User: Which surface of the target does this binder cover? The target is bacterial NADH-quinone oxidoreductase subunit C, and the binder is a 76-residue minibinder.

Target sequence: MDNDSILAFIKTRFPEAILGSHTFRNELTLIVERDCIGDIARFLKENEELDFNFLSDLCGVDRVQTDDVFEVVYHLYSIQKNHRLRIKVSVPSDESCIPTVTGIWKTADWHERETYDMFGIKFVGHPDLRKILTPEDFEGHPLRKDYPVDGRQPATLRDTYRRGEA

Starting binder: GEFSRKFSRLLRRGDVSLKEIVTFLWENGYISSETAQRLLYRVLVARVFGDRRLFEEVRAEVVRIVEELLREEAAQ

Folding the sequences together gives this model.
């Protein structure tokens, strides 16, 4: 299915949840309302013509300084249909939460925990949302732009990492 | 076979990261959840610390896993 058809298909089902769209280098991106991501993700996976059966990546982006939001980016692929889709969802920096998609793609379990650990974005409904690298008492989130970057790598993370591996 | 067909389609997309390859192997049941999370943990550590040697070690392990899957497929 080409990008124009994918967009039309999704907009017909979710006309108010698509806040915007753009295409860059033949990759379609949808800007999606936070509270609709779960329903849209399920539709994308379960619809036989879309068949987005592979969440290839899920990551965070720090846009606090420019737009006062964090952004969650979903990279979706259909191996069978050979088409892809990027979804972006903004969450307020002071209410950084978004519905989980772990009920749709099992690998989202890890990717949501990684994003939580690195950015502090909470995935509502995740079965075991806990940090991976940073200890529970660690202040800050290493991949946020406001995290200290004065050439000191997170030595505390290295110490915790070495101890946590034992 | 099924593995080589699916994996070739993924690679033909271009621009496929190590994290995406591990995610593919996990989602399609070619590696256990435990193995996938161990590899993804090390990818994350390599990224956070800028540890290129660790990254290359994880890449080499993933390559070995893929080569073994291809050999097993060819033997059946």
């Amino acid at each position: 299915m080409d990008n124009d058809s994918i967009l039309a298909f999704i907009k017909t089902r979710f006309p108010e949840a698509i806040l915007g769209s753009h295409t860059f280098r033949n990759e379609l991106t949808l800007i999606v309302e936070r509270d609709c991501i779960g329903d849209i993700a399920r539709f994308l996976k379960e619809n036989e013509e879309l068949d987005f059966n592979f969440l290839s990546d899920l990551c965070g982006v720090d846009r606090v300084q420019t737009d006062d939001v964090f952004e969650v980016v979903y990279h979706l692929y259909s191996i069978q249909k050979n088409h892809r889709l990027r979804i972006k969802v903004s969450v307020p920096s002071d209410e950084s939460c978004i519905p989980t998609v772990t009920g749709i793609w099992k690998t989202a379990d890890w990717h949501e925990r990684e994003t939580y650990d690195m950015f502090g974005i909470k995935f509502v409904g995740h079965p075991d949302l806990r940090k991976i690298l940073t200890p529970e008492d660690f202040e800050g989130h290493p991949l946020r732009k406001d995290y200290p970057v004065d050439g000191r790598q997170p030595a505390t993370l290295r110490d915790t990492y070495r101890r946590g591996e034992a | 076979g099924e593995f080589s067909r699916k994996f070739s389609r993924l690679l033909r997309r271009g621009d496929v990261s190590l994290k995406e390859i591990v995610t593919f192997l996990w989602e399609n049941g070619y590696i256990s959840s435990e193995t996938a999370q161990r590899l993804l943990y090390r990818v994350l550590v390599a990224r956070v610390f800028g540890d290129r040697r660790l990254f290359e070690e994880v890449r080499a392990e993933v390559v070995r896993i893929v080569e073994e899957l291809l050999r097993e497929e060819a033997a059946q």

Reply: It covers a mixed surface of strands, helices and loops. Binder helix 1 lies by target Tyr77 and Ile79, helix 2 crosses target Phe54, Thr107 and His111, and helix 3 runs over target Trp110 and Leu133. All structures and effects on binding here are computed predictions, not measurements.

Each candidate is compared with the template, the best design up to that point.

User: Judge Tyr41 to Phe, in helix 3: does binding drop?

Reply: Yes, it is predicted to drop. The ring still rests on target Trp110, Ile132 and Leu133 but loses Glu165. Only a hydroxyl is removed, so that polar tip may be useful.

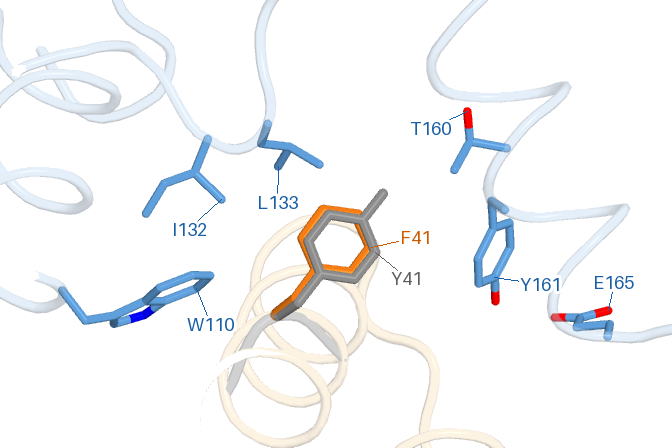
Tyr41 to Phe near target Trp110, Ile132 and Glu165, with the old side chain gray, the new one orange and target residues blue. These views use one predicted model apiece and draw its polar contacts as dashes; a bond that most other predictions lack is treated as absent in the text.

User: Would Arg9 to Glu, in helix 1, tighten or loosen the grip?

Reply: Loosen it, in the prediction. Glu still touches target Ile79 but loses the backbone-mediated hydrogen bonds with Tyr77 and Ile79, and binder Lys6 leaves Ile79 too. Arginine's reach and hydrogen-bond donors probably suit this edge better.

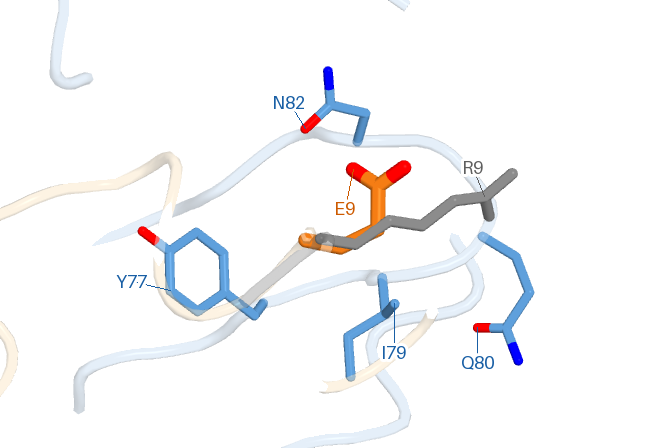
Arg9 to Glu near target Tyr77, Ile79 and Gln80.

User: After Lys19 to Arg, in helix 2, together with Tyr41 to Phe, does the binder attach better?

Reply: No, it is predicted to attach less well. Arg keeps the salt bridges to target Asp57 and Glu114 and adds hydrogen bonds to His111 and the Leu58 backbone. Phe41 retains target Glu165 this time, so the contacts do not explain the decline.

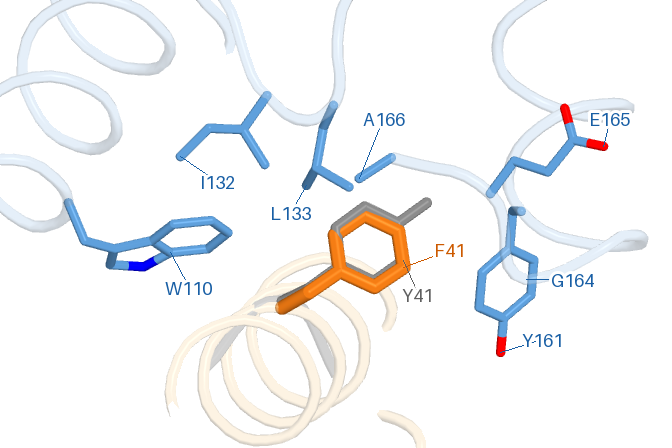
Tyr41 to Phe near target Trp110, Leu133 and Glu165.

User: Does binding drop with Lys19 to Glu?

Reply: Yes, predicted binding falls sharply, and the binder cannot be placed reliably. Lys pairs with target Asp57 and Glu114, so an acid here probably turns attraction into repulsion.

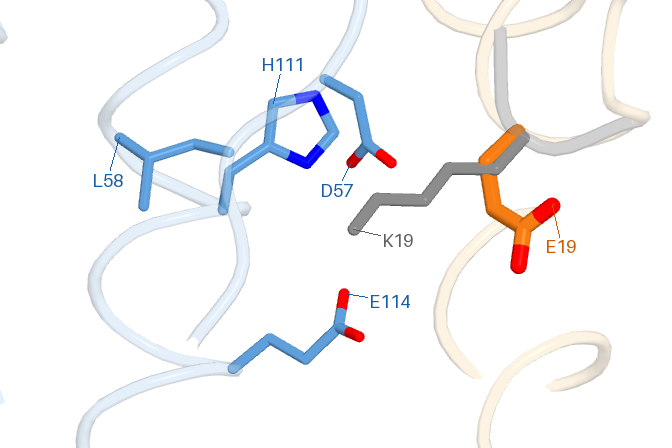
Lys19 to Glu, laid onto the earlier design's pose, near target Asp57 and Glu114.

User: Would Glu20 to Asp with Trp26 to Ala, both in helix 2, tighten or loosen the grip?

Reply: Loosen it greatly, by prediction, leaving the binder's position uncertain. In the template, Glu20 hydrogen-bonds to target Ser56, and Trp26 lies against target Thr107 and Trp110. Shorter reach or the missing ring could each be responsible.

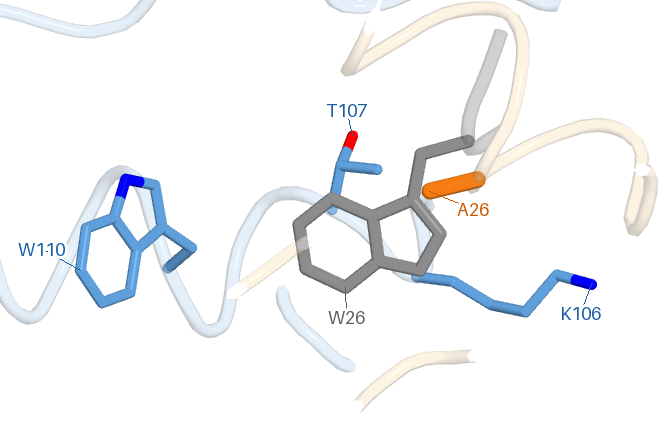
Trp26 to Ala near target Lys106, Thr107 and Trp110.

User: After Gln37 to Tyr, in helix 3, does the binder attach better?

Reply: Yes, it is predicted to attach better. Tyr keeps the contact with target Trp110 and adds a hydrogen bond to Asp109, while binder Leu44 trades target Met118 for Trp110. A ring with a polar tip plausibly suits this aromatic and acidic patch. This candidate becomes the template.

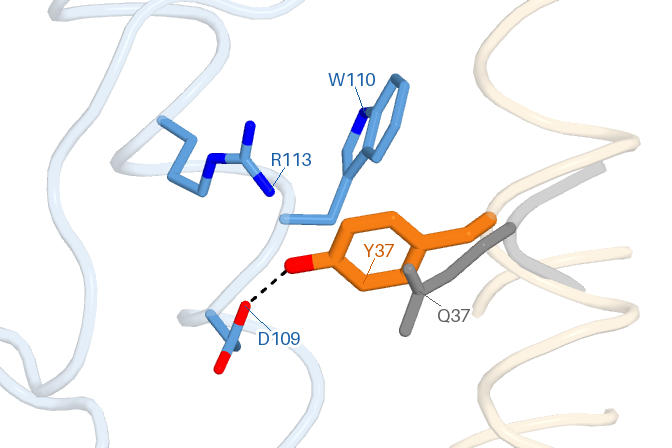
Gln37 to Tyr near target Asp109, Trp110 and Arg113.

User: Judge Lys6 to Leu, in helix 1, with Val48 to Glu, in helix 3: does binding drop?

Reply: No, predicted binding climbs. The binder repositions, and Glu48 exchanges valine's contact with target Leu133 for Met118 and a salt bridge to Arg158. Leu6 only grazes target Ile79 and Gln80. The charge pair may help, but neither mutation is tested alone. Both enter the template.

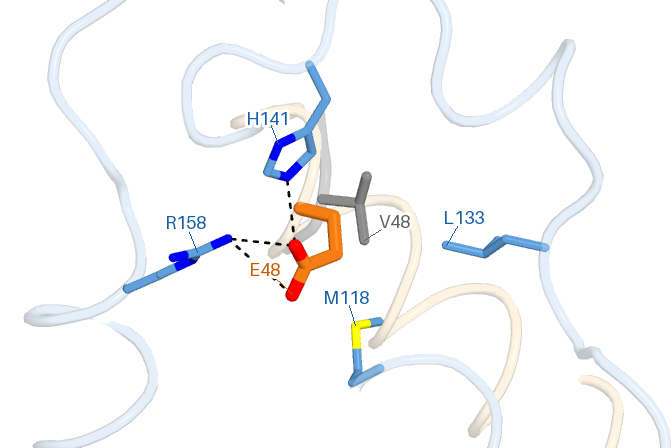
Val48 to Glu near target Met118, Leu133 and Arg158, with the old binder laid onto the new pose.

User: Would Tyr37 to Phe with Glu48 to Gln tighten or loosen the grip?

Reply: Loosen it considerably, the prediction says. The binder moves, and Phe37 keeps only target Trp110, losing hydrogen bonds to Asp109 and Arg113. Neutral Gln48 gives up the salt bridge to target Arg158 and sits by Leu133. Either polar loss could matter.

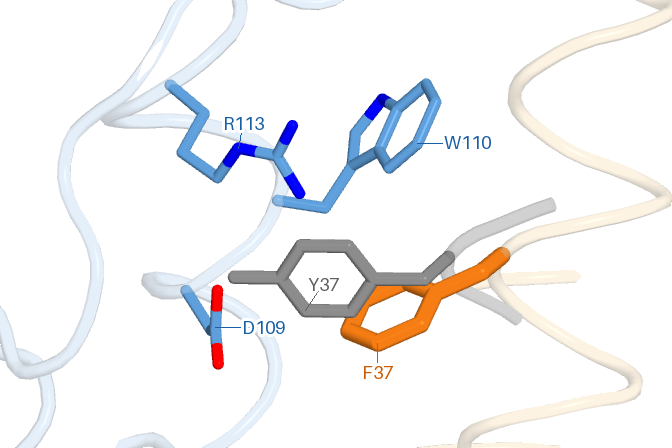
Tyr37 to Phe near target Asp109, Trp110 and Arg113.

User: After Glu27 to Lys, in helix 2, and Asp51 to Lys, in the loop following helix 3, does the binder attach better?

Reply: No, it is predicted to attach far less well. Glu27 hydrogen-bonds to target Thr107 and to the backbone of Lys106 and Thr107. Lys cannot accept such bonds and ends up by target Asn53 and Phe54 as the binder shifts. Lys51 merely brushes target Tyr161. Position 27 is the likelier cause, though it is not isolated.

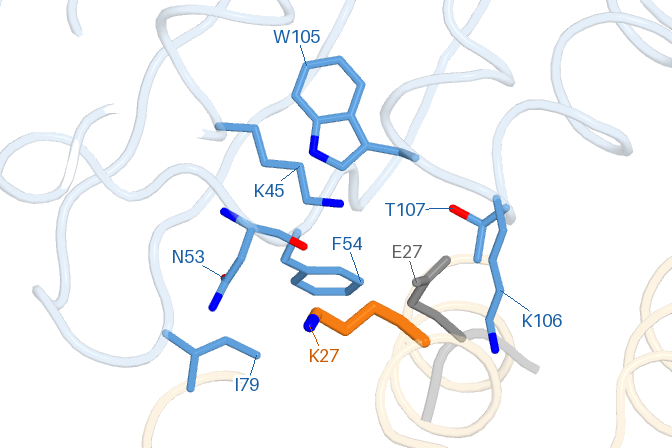
Glu27 to Lys near target Asn53, Phe54, Lys106 and Thr107.

User: Does binding drop with Lys19 to Arg on its own?

Reply: Yes, predicted binding drops steeply. Arg keeps the salt bridges to target Asp57 and Glu114 and gains a hydrogen bond to His111, but the binder moves and its Tyr37 loses target Arg113. Perhaps the bulkier group disturbs the wider fit; matching the charge appears insufficient.

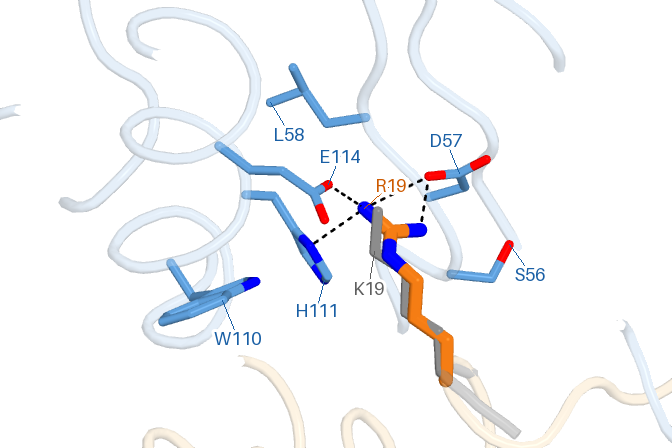
Lys19 to Arg near target Asp57, His111 and Glu114.

User: Would Arg52 to Lys, in helix 4, tighten or loosen the grip?

Reply: Neither, likely, according to the prediction. Neither side chain makes lasting contact with the target, although the binder resettles and its Phe49 leaves target His141. The template stays.

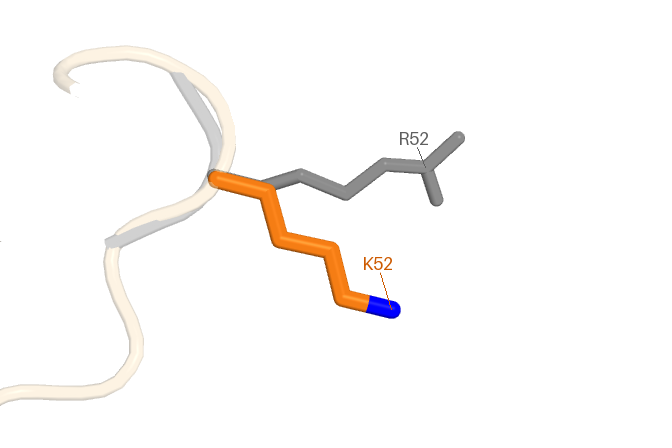
Arg52 to Lys, with the old binder laid onto the new pose and no target residue close enough to draw.

User: After Thr23 to Leu, in helix 2, and Val58 to Thr, in helix 4, does the binder attach better?

Reply: Yes, it is predicted to attach better. With the binder repositioned, Leu23 keeps target Phe54 and Thr107 and also reaches His111, plausibly filling the space between them with nonpolar bulk. Thr58 stays off the interface, though an indirect effect is possible. Both join the template.

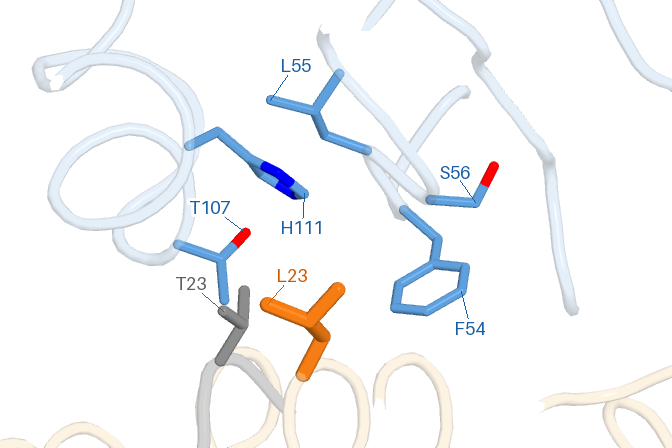
Thr23 to Leu near target Phe54, Thr107 and His111.

User: Judge the reversal, Tyr37 to Gln: does binding drop?

Reply: No, predicted binding holds roughly steady. Gln loses target Asp109 but keeps Trp110 and hydrogen-bonds to Arg113, while the binder shifts and its Tyr41 bonds to target Asp137. These gains may compensate, so tyrosine's earlier advantage seems to depend on context. The template keeps Tyr37.

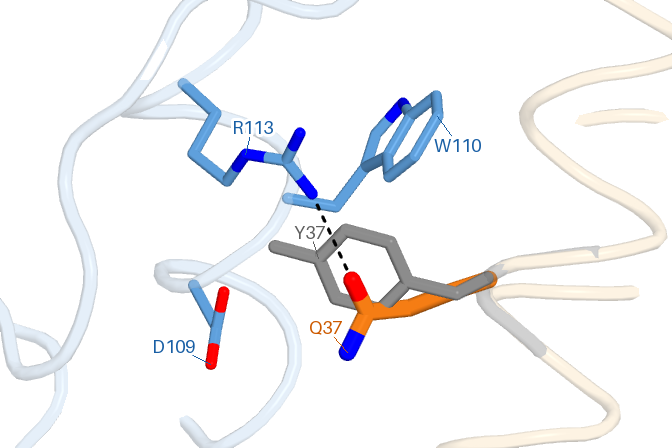
Tyr37 to Gln near target Asp109, Trp110 and Arg113, with the old binder laid onto the new pose.

User: Would Leu23 to Tyr with Tyr37 to Leu tighten or loosen the grip?

Reply: Loosen it greatly, in the prediction. Tyr23 adds target Trp110 to leucine's contacts, but Leu37 retains only Trp110, losing Arg113 and the hydrogen bonds to Asp109. Crowding at 23 or lost polarity at 37 could be responsible.

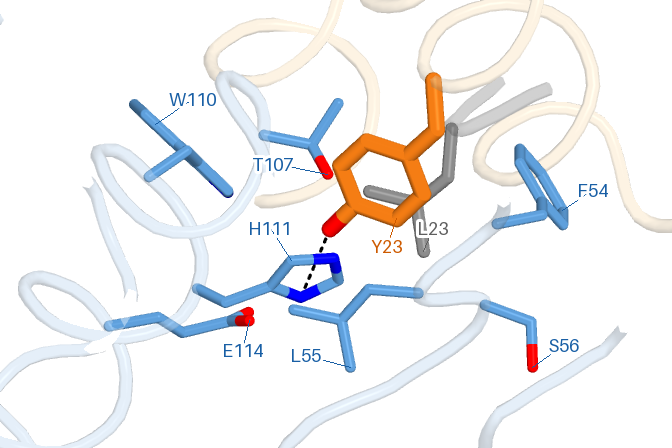
Leu23 to Tyr near target Phe54, Thr107, Trp110 and His111.

User: After Glu27 to Tyr and Asp51 to Val, does the binder attach better?

Reply: No, predicted attachment is far weaker. The binder moves, and Tyr27 abandons the hydrogen bonds at target Lys106 and Thr107 for one to the Asn53 backbone. Val51 loses target Tyr161 and only skims Asp146 and Tyr147. Losing Glu27 again looks costly, but position 51 also changes both times.

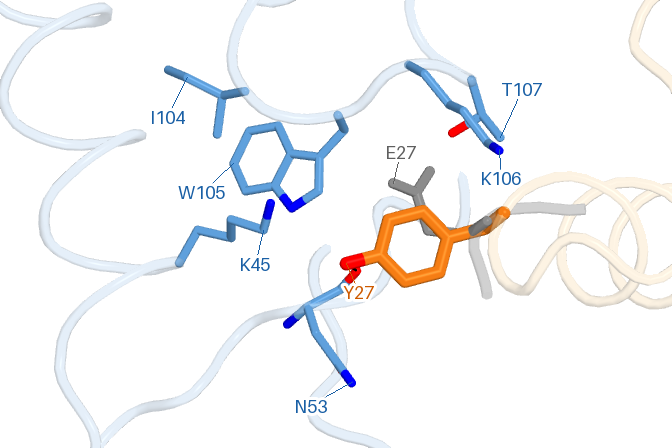
Glu27 to Tyr near target Asn53, Lys106 and Thr107.

User: Does binding drop with Leu23 to Ser?

Reply: Yes, it is predicted to drop. Ser still touches target Phe54 and Thr107 but loses His111. This single mutation supports the idea that a small polar side chain underfills the site.

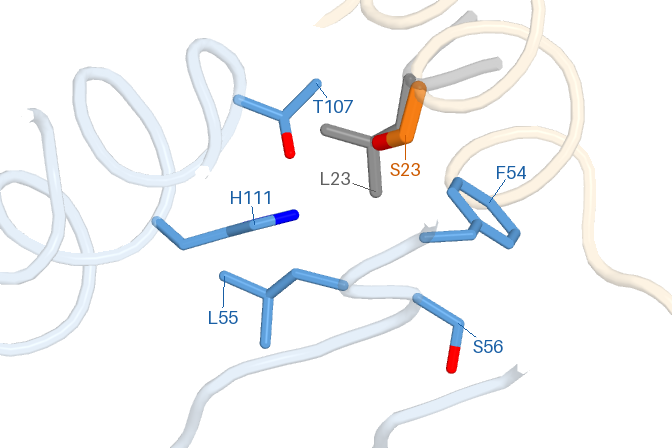
Leu23 to Ser near target Phe54, Thr107 and His111.

User: Would Arg5 to Pro with Arg13 to Met, both in helix 1, tighten or loosen the grip?

Reply: Neither, likely, going by the prediction. Position 5 has no stable target contact either way. As the binder resettles, Met13 keeps target Tyr77, gains Phe54 and forms a backbone hydrogen bond with Arg84. Removing the like charge near that arginine brings no net gain, possibly because proline strains the helix. The template stays.

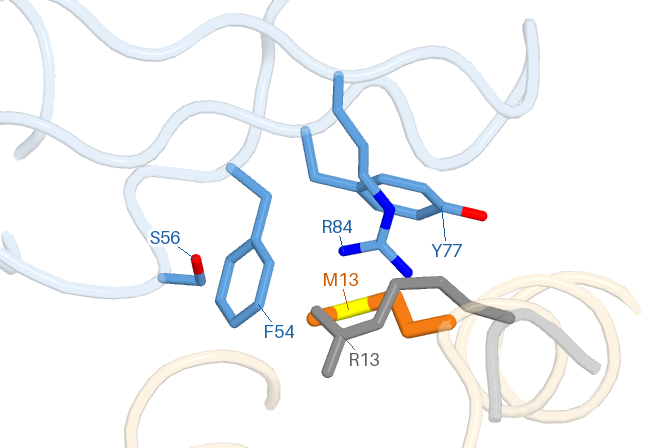
Arg13 to Met near target Phe54, Tyr77 and Arg84.

User: Which design comes out best, and what does this target want from a binder?

Reply: The best carries Lys6 to Leu, Thr23 to Leu, Gln37 to Tyr, Val48 to Glu and Val58 to Thr. It is predicted to bind far better than the start, with a confidently modelled interface.

Final binder: GEFSRLFSRLLRRGDVSLKEIVLFLWENGYISSETAYRLLYRVLVAREFGDRRLFEETRAEVVRIVEELLREEAAQ

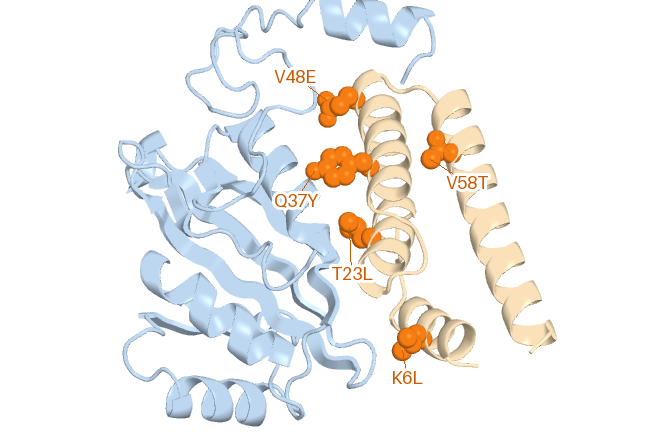
The whole final complex, with the target pale blue, the binder pale orange and side chains that differ from the start as orange spheres.

In binder helix 2, the predictions favor Lys19 against target Asp57 and Glu114, and a medium-sized nonpolar residue like Leu23 among target Phe54, Thr107 and His111. They also favor keeping Trp26 beside target Trp110 and Glu27 bonded to target Lys106 and Thr107, though these two are only changed alongside other mutations.

In helix 3, they favor Tyr41 by target Trp110 and a hydrogen-bonding Tyr or Gln at 37, near target Asp109 and Arg113. Binder Leu40 and Leu44 add nonpolar contact with Trp110. Glu48 is retained, but it lies against target Leu133 in the final model without its salt bridge, so that pairing is uncertain. In helix 1, Arg9 is preferred at the target's Ile79 and Gln80 loop.

The predictions argue against Glu at binder position 9, Glu or Arg at 19, Ser at 23 and Phe at 41. Less certainly, they disfavor Tyr at 23, removing the ring at 26, replacing the acid at 27, and purely nonpolar side chains at 37.